Student: The target is the LAGLIDADG homing endonuclease from Acanthoscelides obtectus.

Target sequence: MKSNNLRLIQILEAEGEILTDKVYDIFTNKIKVNINKSEITAVYRVGRRSDIKPRHVLVSFTDNSIKMATYNKKQFLKGAKIVIKEDLTPHRLKVVKAASDKFGFKNVWTVNGNIFVKTDKGVEKFSVNE

Starting minibinder: NRAIDAAMEKIMDIKRGRPHSAEDILEDIYAIQGLVKRLKGKKSKIEKELDKAEDIAWDGNWGDDDFLDDILKILEKVLKLLEELDKANQ

Modelled complex:
């Protein structure tokens, strides 16, 4: 499942890049998370190559706590023009789309795999187990 | 110019909806900034407006009434400026 994954966005593509080293450097020097390379199980580019934007980088961690420790420090990427977001499942994406269609996209967001909806009665949380 | 068309289409996609997090809107703003960087002509006002949108997205609390509306107003202004730039470059 995708609960142990993050997507890194705007990671510039360079000829000869060693993506695992690049990601590890971002985590340790920009995000400043305490992580070992052994805690990163996979790093690869996803999607079609494009002249317009760099492909997303998918990063898999050994466990959710390491992924969350990294994600919770994402504010350190301000100014670096790099975004981290969770790797949502197709089912969660469908739920988000349905909620956005029903309640308006401005009233729907996600945090850590959970879907939040703002209604007239307040904010409701939907947890999706996958 | 494929870059200017891609930038305008990205803004239209955002206006049609589907960002579901601050991170999604930041990704889109960064993509637009990258495309605008490739454009020729007078683009400094476009770049300044996109910087404002980026700052709001970083500081915003998703679900607050005004911050997404403020971003959308800025992107509408950017769309108009891109249309003017496209005409000027023809």
């Amino acid at each position: 499942m995708k609960s142990n994954n993050l997507r890194l966005i705007q990671i510039l593509e360079a000829e000869g890049e060693i993506l695992t080293d690049k990601v590890y450097d971002i985590f340790t020097n920009k995000i400043k998370v305490n992580i070992n390379k052994s805690e990163i199980t996979a790093v690869y580019r996803v999607g079609r190559r494009s002249d317009i934007k760099p492909r997303h980088v998918l990063v898999s961690f050994t466990d959710n706590s390491i992924k969350m420790a990294t994600y919770n420090k994402k504010q350190f990427l301000k100014g670096a023009k790099i975004v981290i977001k969770e790797d949502l499942t197709p089912h969660r994406l469908k739920v988000v789309k349905a909620a956005s269609d029903k309640f308006g996209f401005k009233n729907v967001w996600t945090v850590n795999g959970n879907i939040f909806v703002k209604t007239d009665k307040g904010v409701e949380k939907f947890s999706v187990n996958e | 110019n494929r870059a200017i068309d891609a930038a305008m289409e990205k803004i239209m996609d955002i206006k049609r909806g589907r960002p579901h997090s601050a991170e999604d809107i930041l990704e889109d703003i960064y993509a637009i900034q990258g495309l605008v960087k490739r454009l020729k002509g007078k683009k400094s006002k476009i770049e300044k407006e996109l910087d404002k949108a980026e700052d709001i997205a970083w500081d915003g609390n998703w679900g607050d009434d005004d911050f997404l509306d403020d971003i959308l107003k800025i992107l509408e202004k950017v769309l108009k400026l891109l249309e003017e730039l496209d005409k000027a470059n023809q």

All structures and binding outcomes here come from computation rather than measurement.

The first variant is A6V/D24A. Binder A6 has no steady contact, while D24 forms a salt bridge with target K85. Does affinity improve?

Tutor: No, predicted affinity drops, and no reliable binding pose emerges. Losing the salt bridge is a plausible cause, though the two changes cannot be separated. The starting design remains the running best.

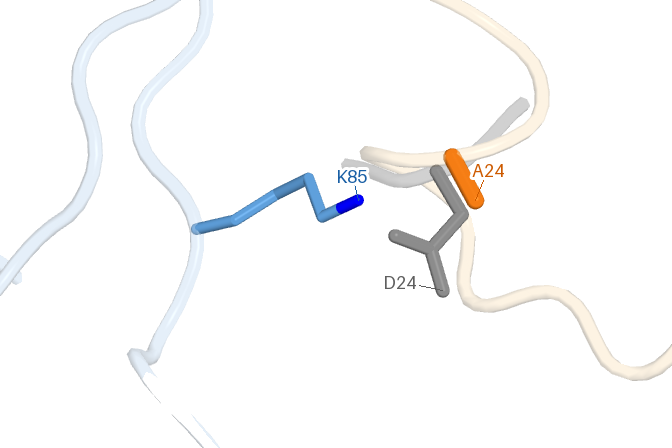
D24A near target K85, with the old side chain gray, the new one orange and target residues blue. Here and below, any dashes link polar atoms that lie close in one sampled model; the text goes by what most predictions agree on, which may be fewer bonds.

Student: Binder H20, in a loop, rests against target V96, and A22 has no steady partner. Is H20L/A22R a gain-of-binding variant?

Tutor: Yes, it gains predicted binding and becomes the running best. L20 touches target V96 and K97, while R22 grazes target F105. Binder E23 loses its hydrogen bond to target Y71 and salt bridge to K74, and binder W62 its hydrogen bond to target V108. Leucine may suit the nonpolar patch better, but neither change is isolated.

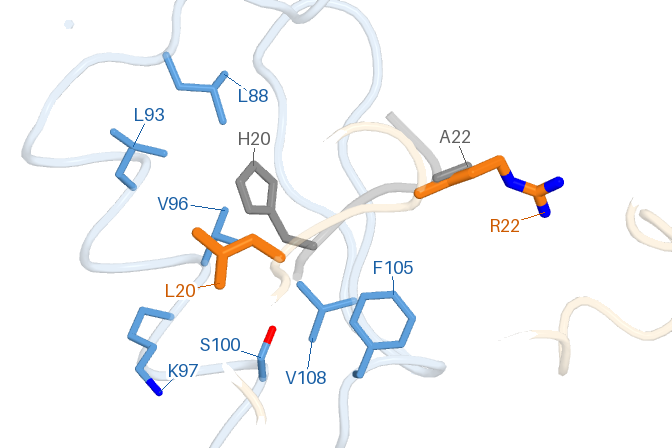
H20L/A22R near target V96, K97 and F105.

Student: In binder helix 2, E23 lies against target K74, V83 and K85. E27 touches target I9, hydrogen-bonds to H56 and forms salt bridges with K53 and K85. What happens to binding in E23I/E27Q?

Tutor: It likely goes down sharply, with no dependable pose. Removing two negative charges probably makes a poor match for these lysines.

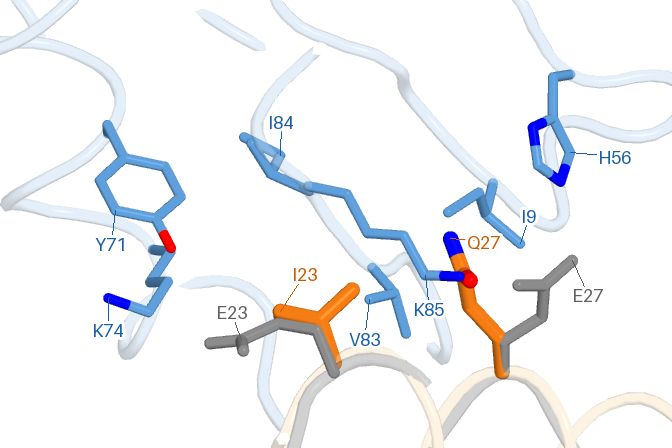
E23I/E27Q laid onto the earlier pose, near target H56, K74 and K85.

Student: Binder R2 makes no lasting target contact. Does R2K strengthen or weaken the complex?

Tutor: It is predicted to do neither. Lysine keeps the charge and likewise finds no partner, so R2 stays.

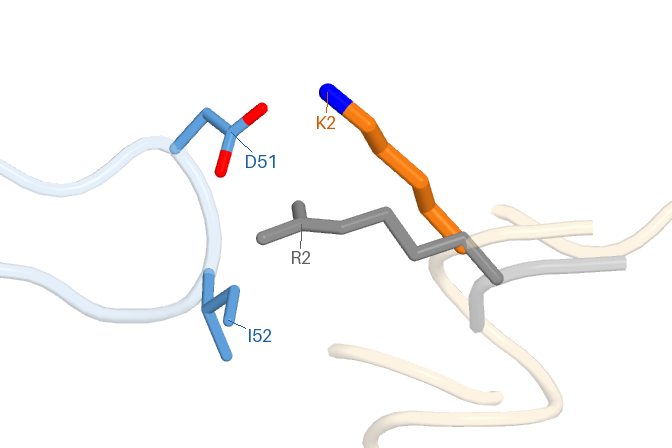
R2K with target D51 and I52.

Student: Back to binder E23, beside target K74, V83 and K85. Will the target be bound less tightly after E23I alone?

Tutor: Yes, far less tightly in the prediction, and the pose is uncertain. This change is damaging even without E27Q, perhaps because a branched, nonpolar side chain fits badly between lysines.

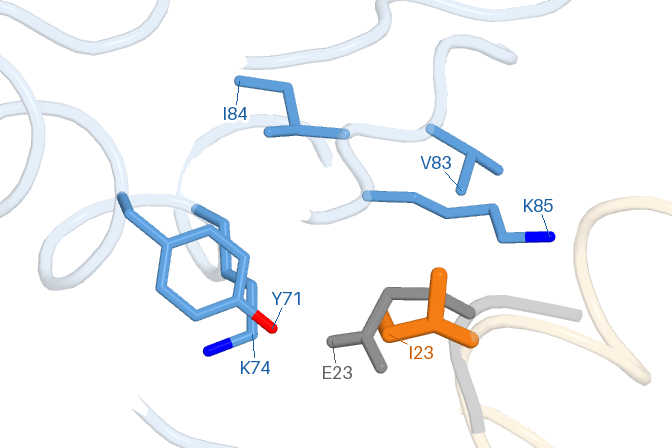
E23I near target K74, V83 and K85.

Student: E23V/D69E alters that same glutamate, plus binder D69, which has no steady contact in the running best. Does it improve affinity?

Tutor: No, predicted affinity drops steeply, again without a trustworthy pose. Valine probably shares isoleucine's problem, although D69E could contribute.

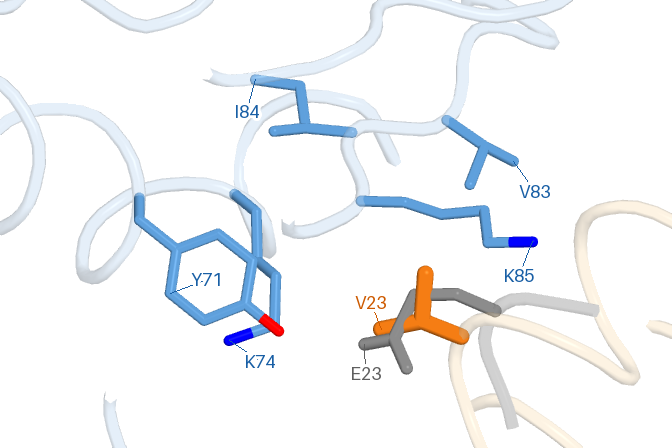
E23V near target K74, V83 and K85.

Student: Binder L35 touches target I52. Should L35W count as a gain-of-binding variant?

Tutor: No, predicted binding is neutral, so L35 stays. Tryptophan keeps the contact, it and binder R38 hydrogen-bond to the target I52 backbone, and binder E23 regains its bridge to target K74. The contacts don't explain why these additions bring no benefit.

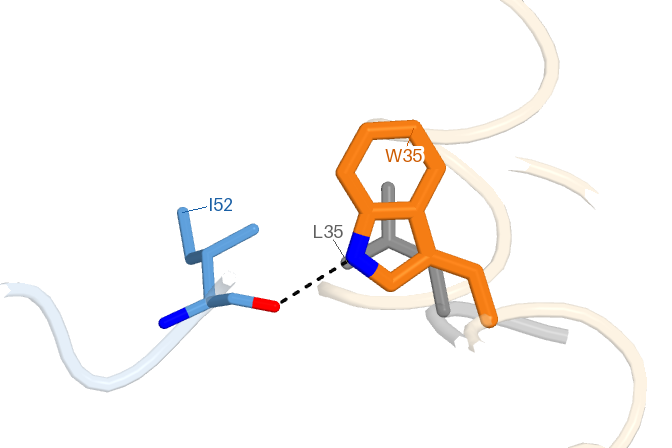
L35W beside target I52.

Student: Binder D24 pairs with target K85. What happens to binding in D24E?

Tutor: It likely goes down, and the binder's placement becomes uncertain. The charge is preserved, so aspartate's shorter reach may matter. Together with the alanine variant, this suggests a need for both charge and fit.

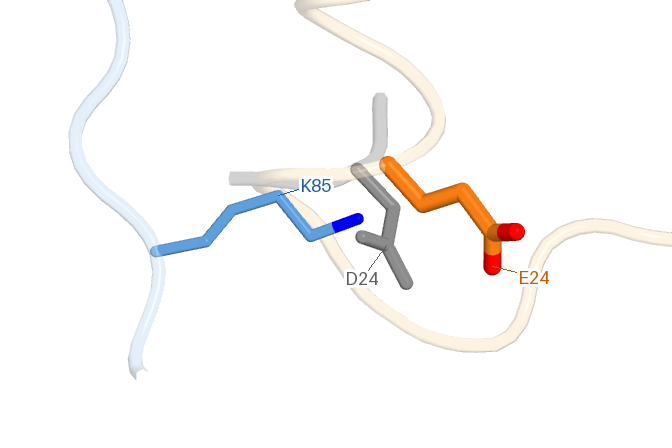
D24E beside target K85.

Student: Binder G63, in a loop, has no steady contact in the running best. Does G63R strengthen or weaken the complex?

Tutor: It greatly strengthens the modelled complex and joins the running best. R63 hydrogen-bonds to the backbone of target K106 and lies against W109. These contacts apparently outweigh having the positive target K118 nearby.

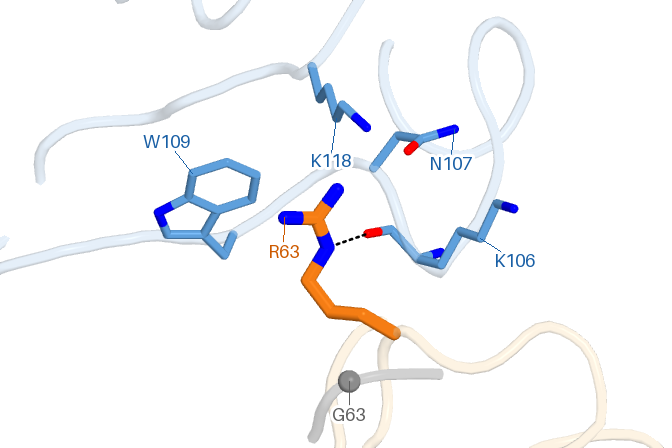
G63R near target K106, W109 and K118, with the old binder laid onto the new pose.

Student: Binder Y30 nestles against target Q10, K81 and V83. Will the target be held less tightly after Y30S?

Tutor: Yes, a much looser hold is predicted. Serine reaches only Q10. Some contacts appear elsewhere, but binder E27 loses its bridge to target K85, Q33 its hydrogen bond to target K81, and W58 its contact with target L77. The ring probably helps seat the surrounding interface.

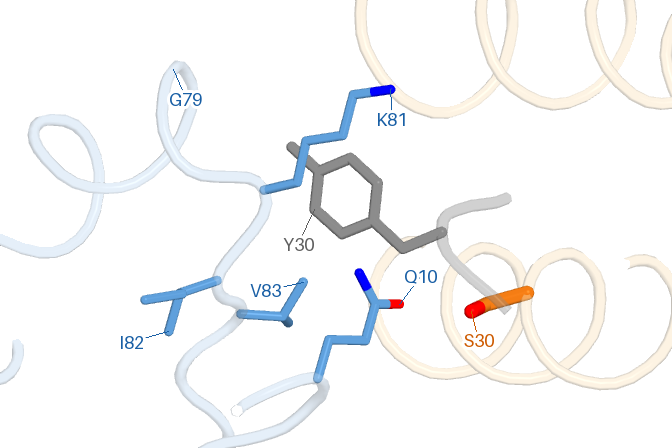
Y30S near target Q10, K81 and V83.

Student: Binder I25 leans on target F105. Could you tell me whether I25T improves affinity?

Tutor: No, expected affinity drops. Threonine loses the contact, probably being too small and polar to cover that ring.

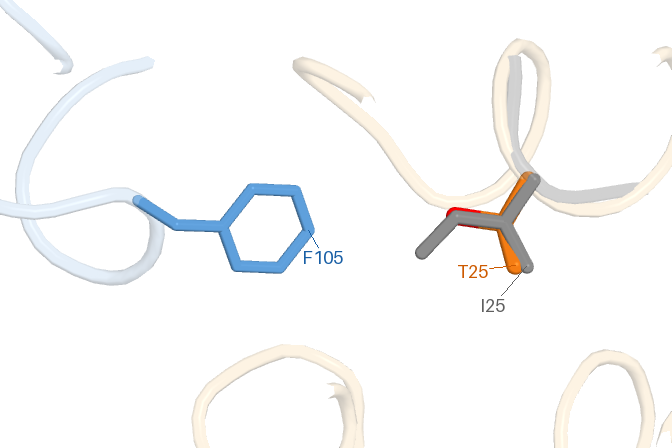
I25T beside target F105.

Student: Binder A6 lacks a steady partner, while R38 hydrogen-bonds to the backbone of target D51. Does A6T/R38E gain binding?

Tutor: No, computed binding is neutral, and neither change is kept. Neither new residue makes a lasting contact, suggesting that the hydrogen bond is dispensable.

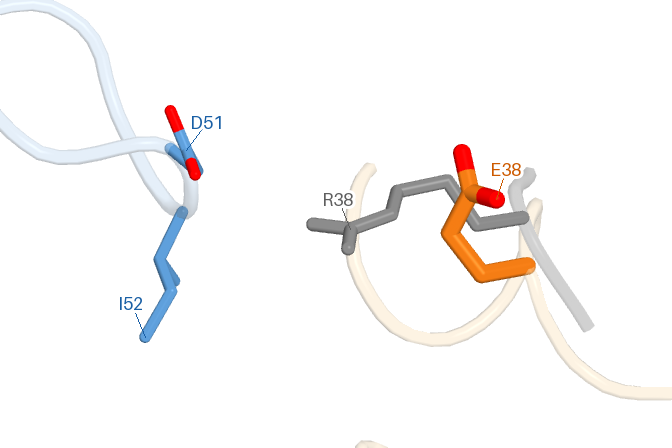
R38E near target D51 and I52.

Student: F67, in binder helix 4, also touches target F105. What happens to binding in F67L?

Tutor: It likely falls a long way. Leucine loses F105, binder W62 leaves target K106 and W109, and binder R63 loses its backbone hydrogen bond. The aromatic ring may both cover F105 and brace the neighbouring binder loop.

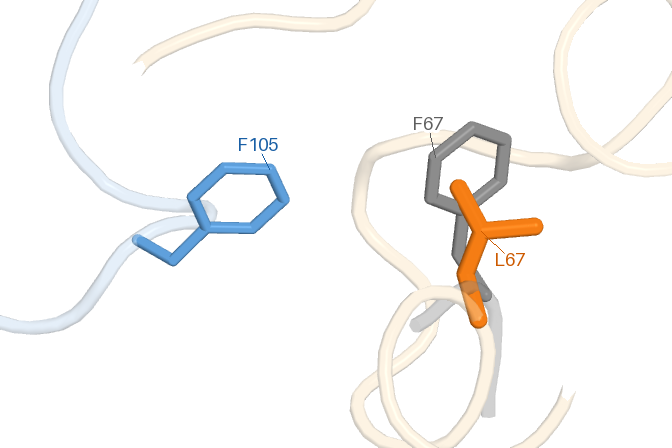
F67L beside target F105.

Student: Binder D59 forms a salt bridge with target K78. Does D59W strengthen or weaken the complex?

Tutor: It weakens the predicted complex. Tryptophan still touches K78, but that packing seemingly cannot replace the charge pairing.

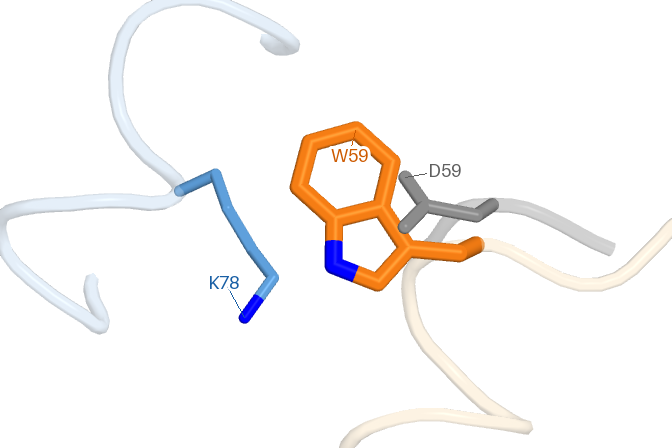
D59W beside target K78.

Student: Binder R63 engages target W109 and the K106 backbone, close to K118. Will the target be bound less tightly after R63E?

Tutor: Yes, far less tightly, the prediction says. Glutamate only brushes K106. Binder W62 loses target K106 and W109, and binder I25 loses target F105, which binder R18 now touches. An acid might seem attractive near lysines, but it cannot donate arginine's hydrogen bond, which may anchor this loop.

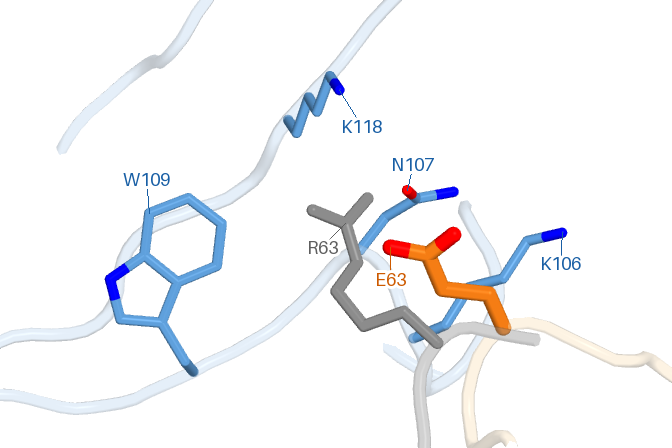
R63E near target K106, W109 and K118.

Student: Binder L35 still rests on target I52. Does L35Y improve affinity?

Tutor: No, predicted affinity is steady, and leucine stays. Tyrosine keeps the I52 contact, while binder Q33 loses its hydrogen bond to target K81. As with tryptophan, extra bulk seems to add little.

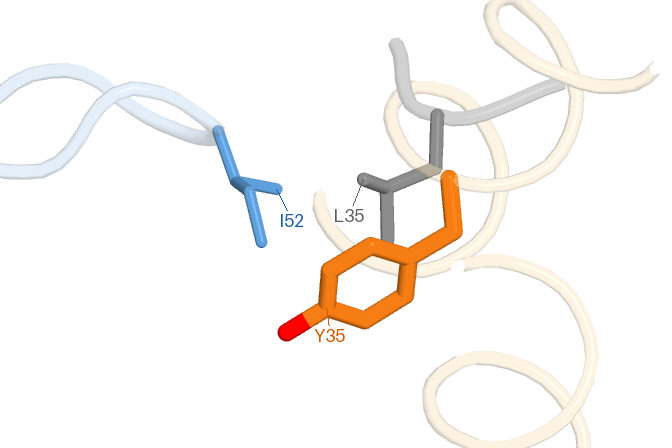
L35Y beside target I52.

Student: Binder A31 only just reaches target Q10. Should A31T be considered a gain-of-binding variant?

Tutor: Yes, it gains predicted binding and becomes the running best. Threonine hydrogen-bonds to target Q10 and sits against K53. Its hydroxyl and added bulk probably use a polar niche that alanine leaves unfilled.

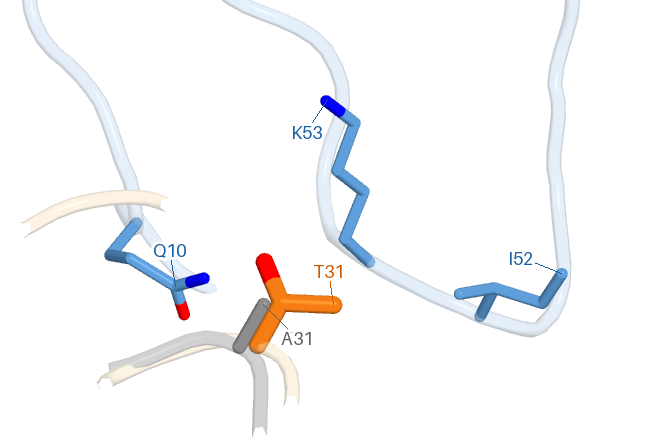
A31T near target Q10, I52 and K53.

Student: Which design is best overall?

Tutor: The one carrying H20L/A22R/A31T/G63R, which has a confidently modelled interface and is predicted to bind far better than the start.

Its sequence: NRAIDAAMEKIMDIKRGRPLSREDILEDIYTIQGLVKRLKGKKSKIEKELDKAEDIAWDGNWRDDDFLDDILKILEKVLKLLEELDKANQ

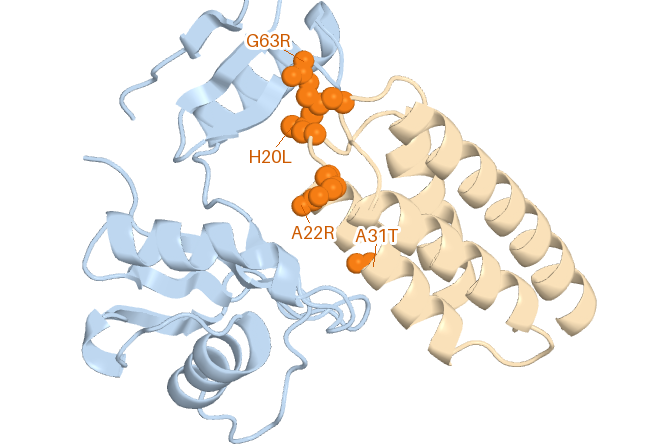
The whole final complex, with the target pale blue, the binder pale orange and side chains that differ from the start as orange spheres.

Student: What does this target want from a binder?

Tutor: The predictions favor acids facing its lysines: binder E23 by target K74 and K85, the short D24 at target K85, and D59 at target K78. Binder E27 bridges target K53 and K85, though it is never changed alone.

They also favor well-placed bulk: aromatic Y30 against target Q10, K81 and V83, and both I25 and F67 against target F105. Binder L20, on target V96, and R22 are supported only as a pair. For hydrogen bonds, they favor arginine at binder position 63, reaching the target K106 backbone, and threonine at 31, reaching target Q10. Binder W58 and W62 also sit in the interface, but remain untested.

The changes tried at binder positions 2, 35 and 38 make little predicted difference. The predictions argue against branched nonpolar residues at 23, a longer acid at 24, smaller side chains at 25, 30 or 67, trading the charge at 59 for bulk, and placing an acid at 63 merely because lysines are near.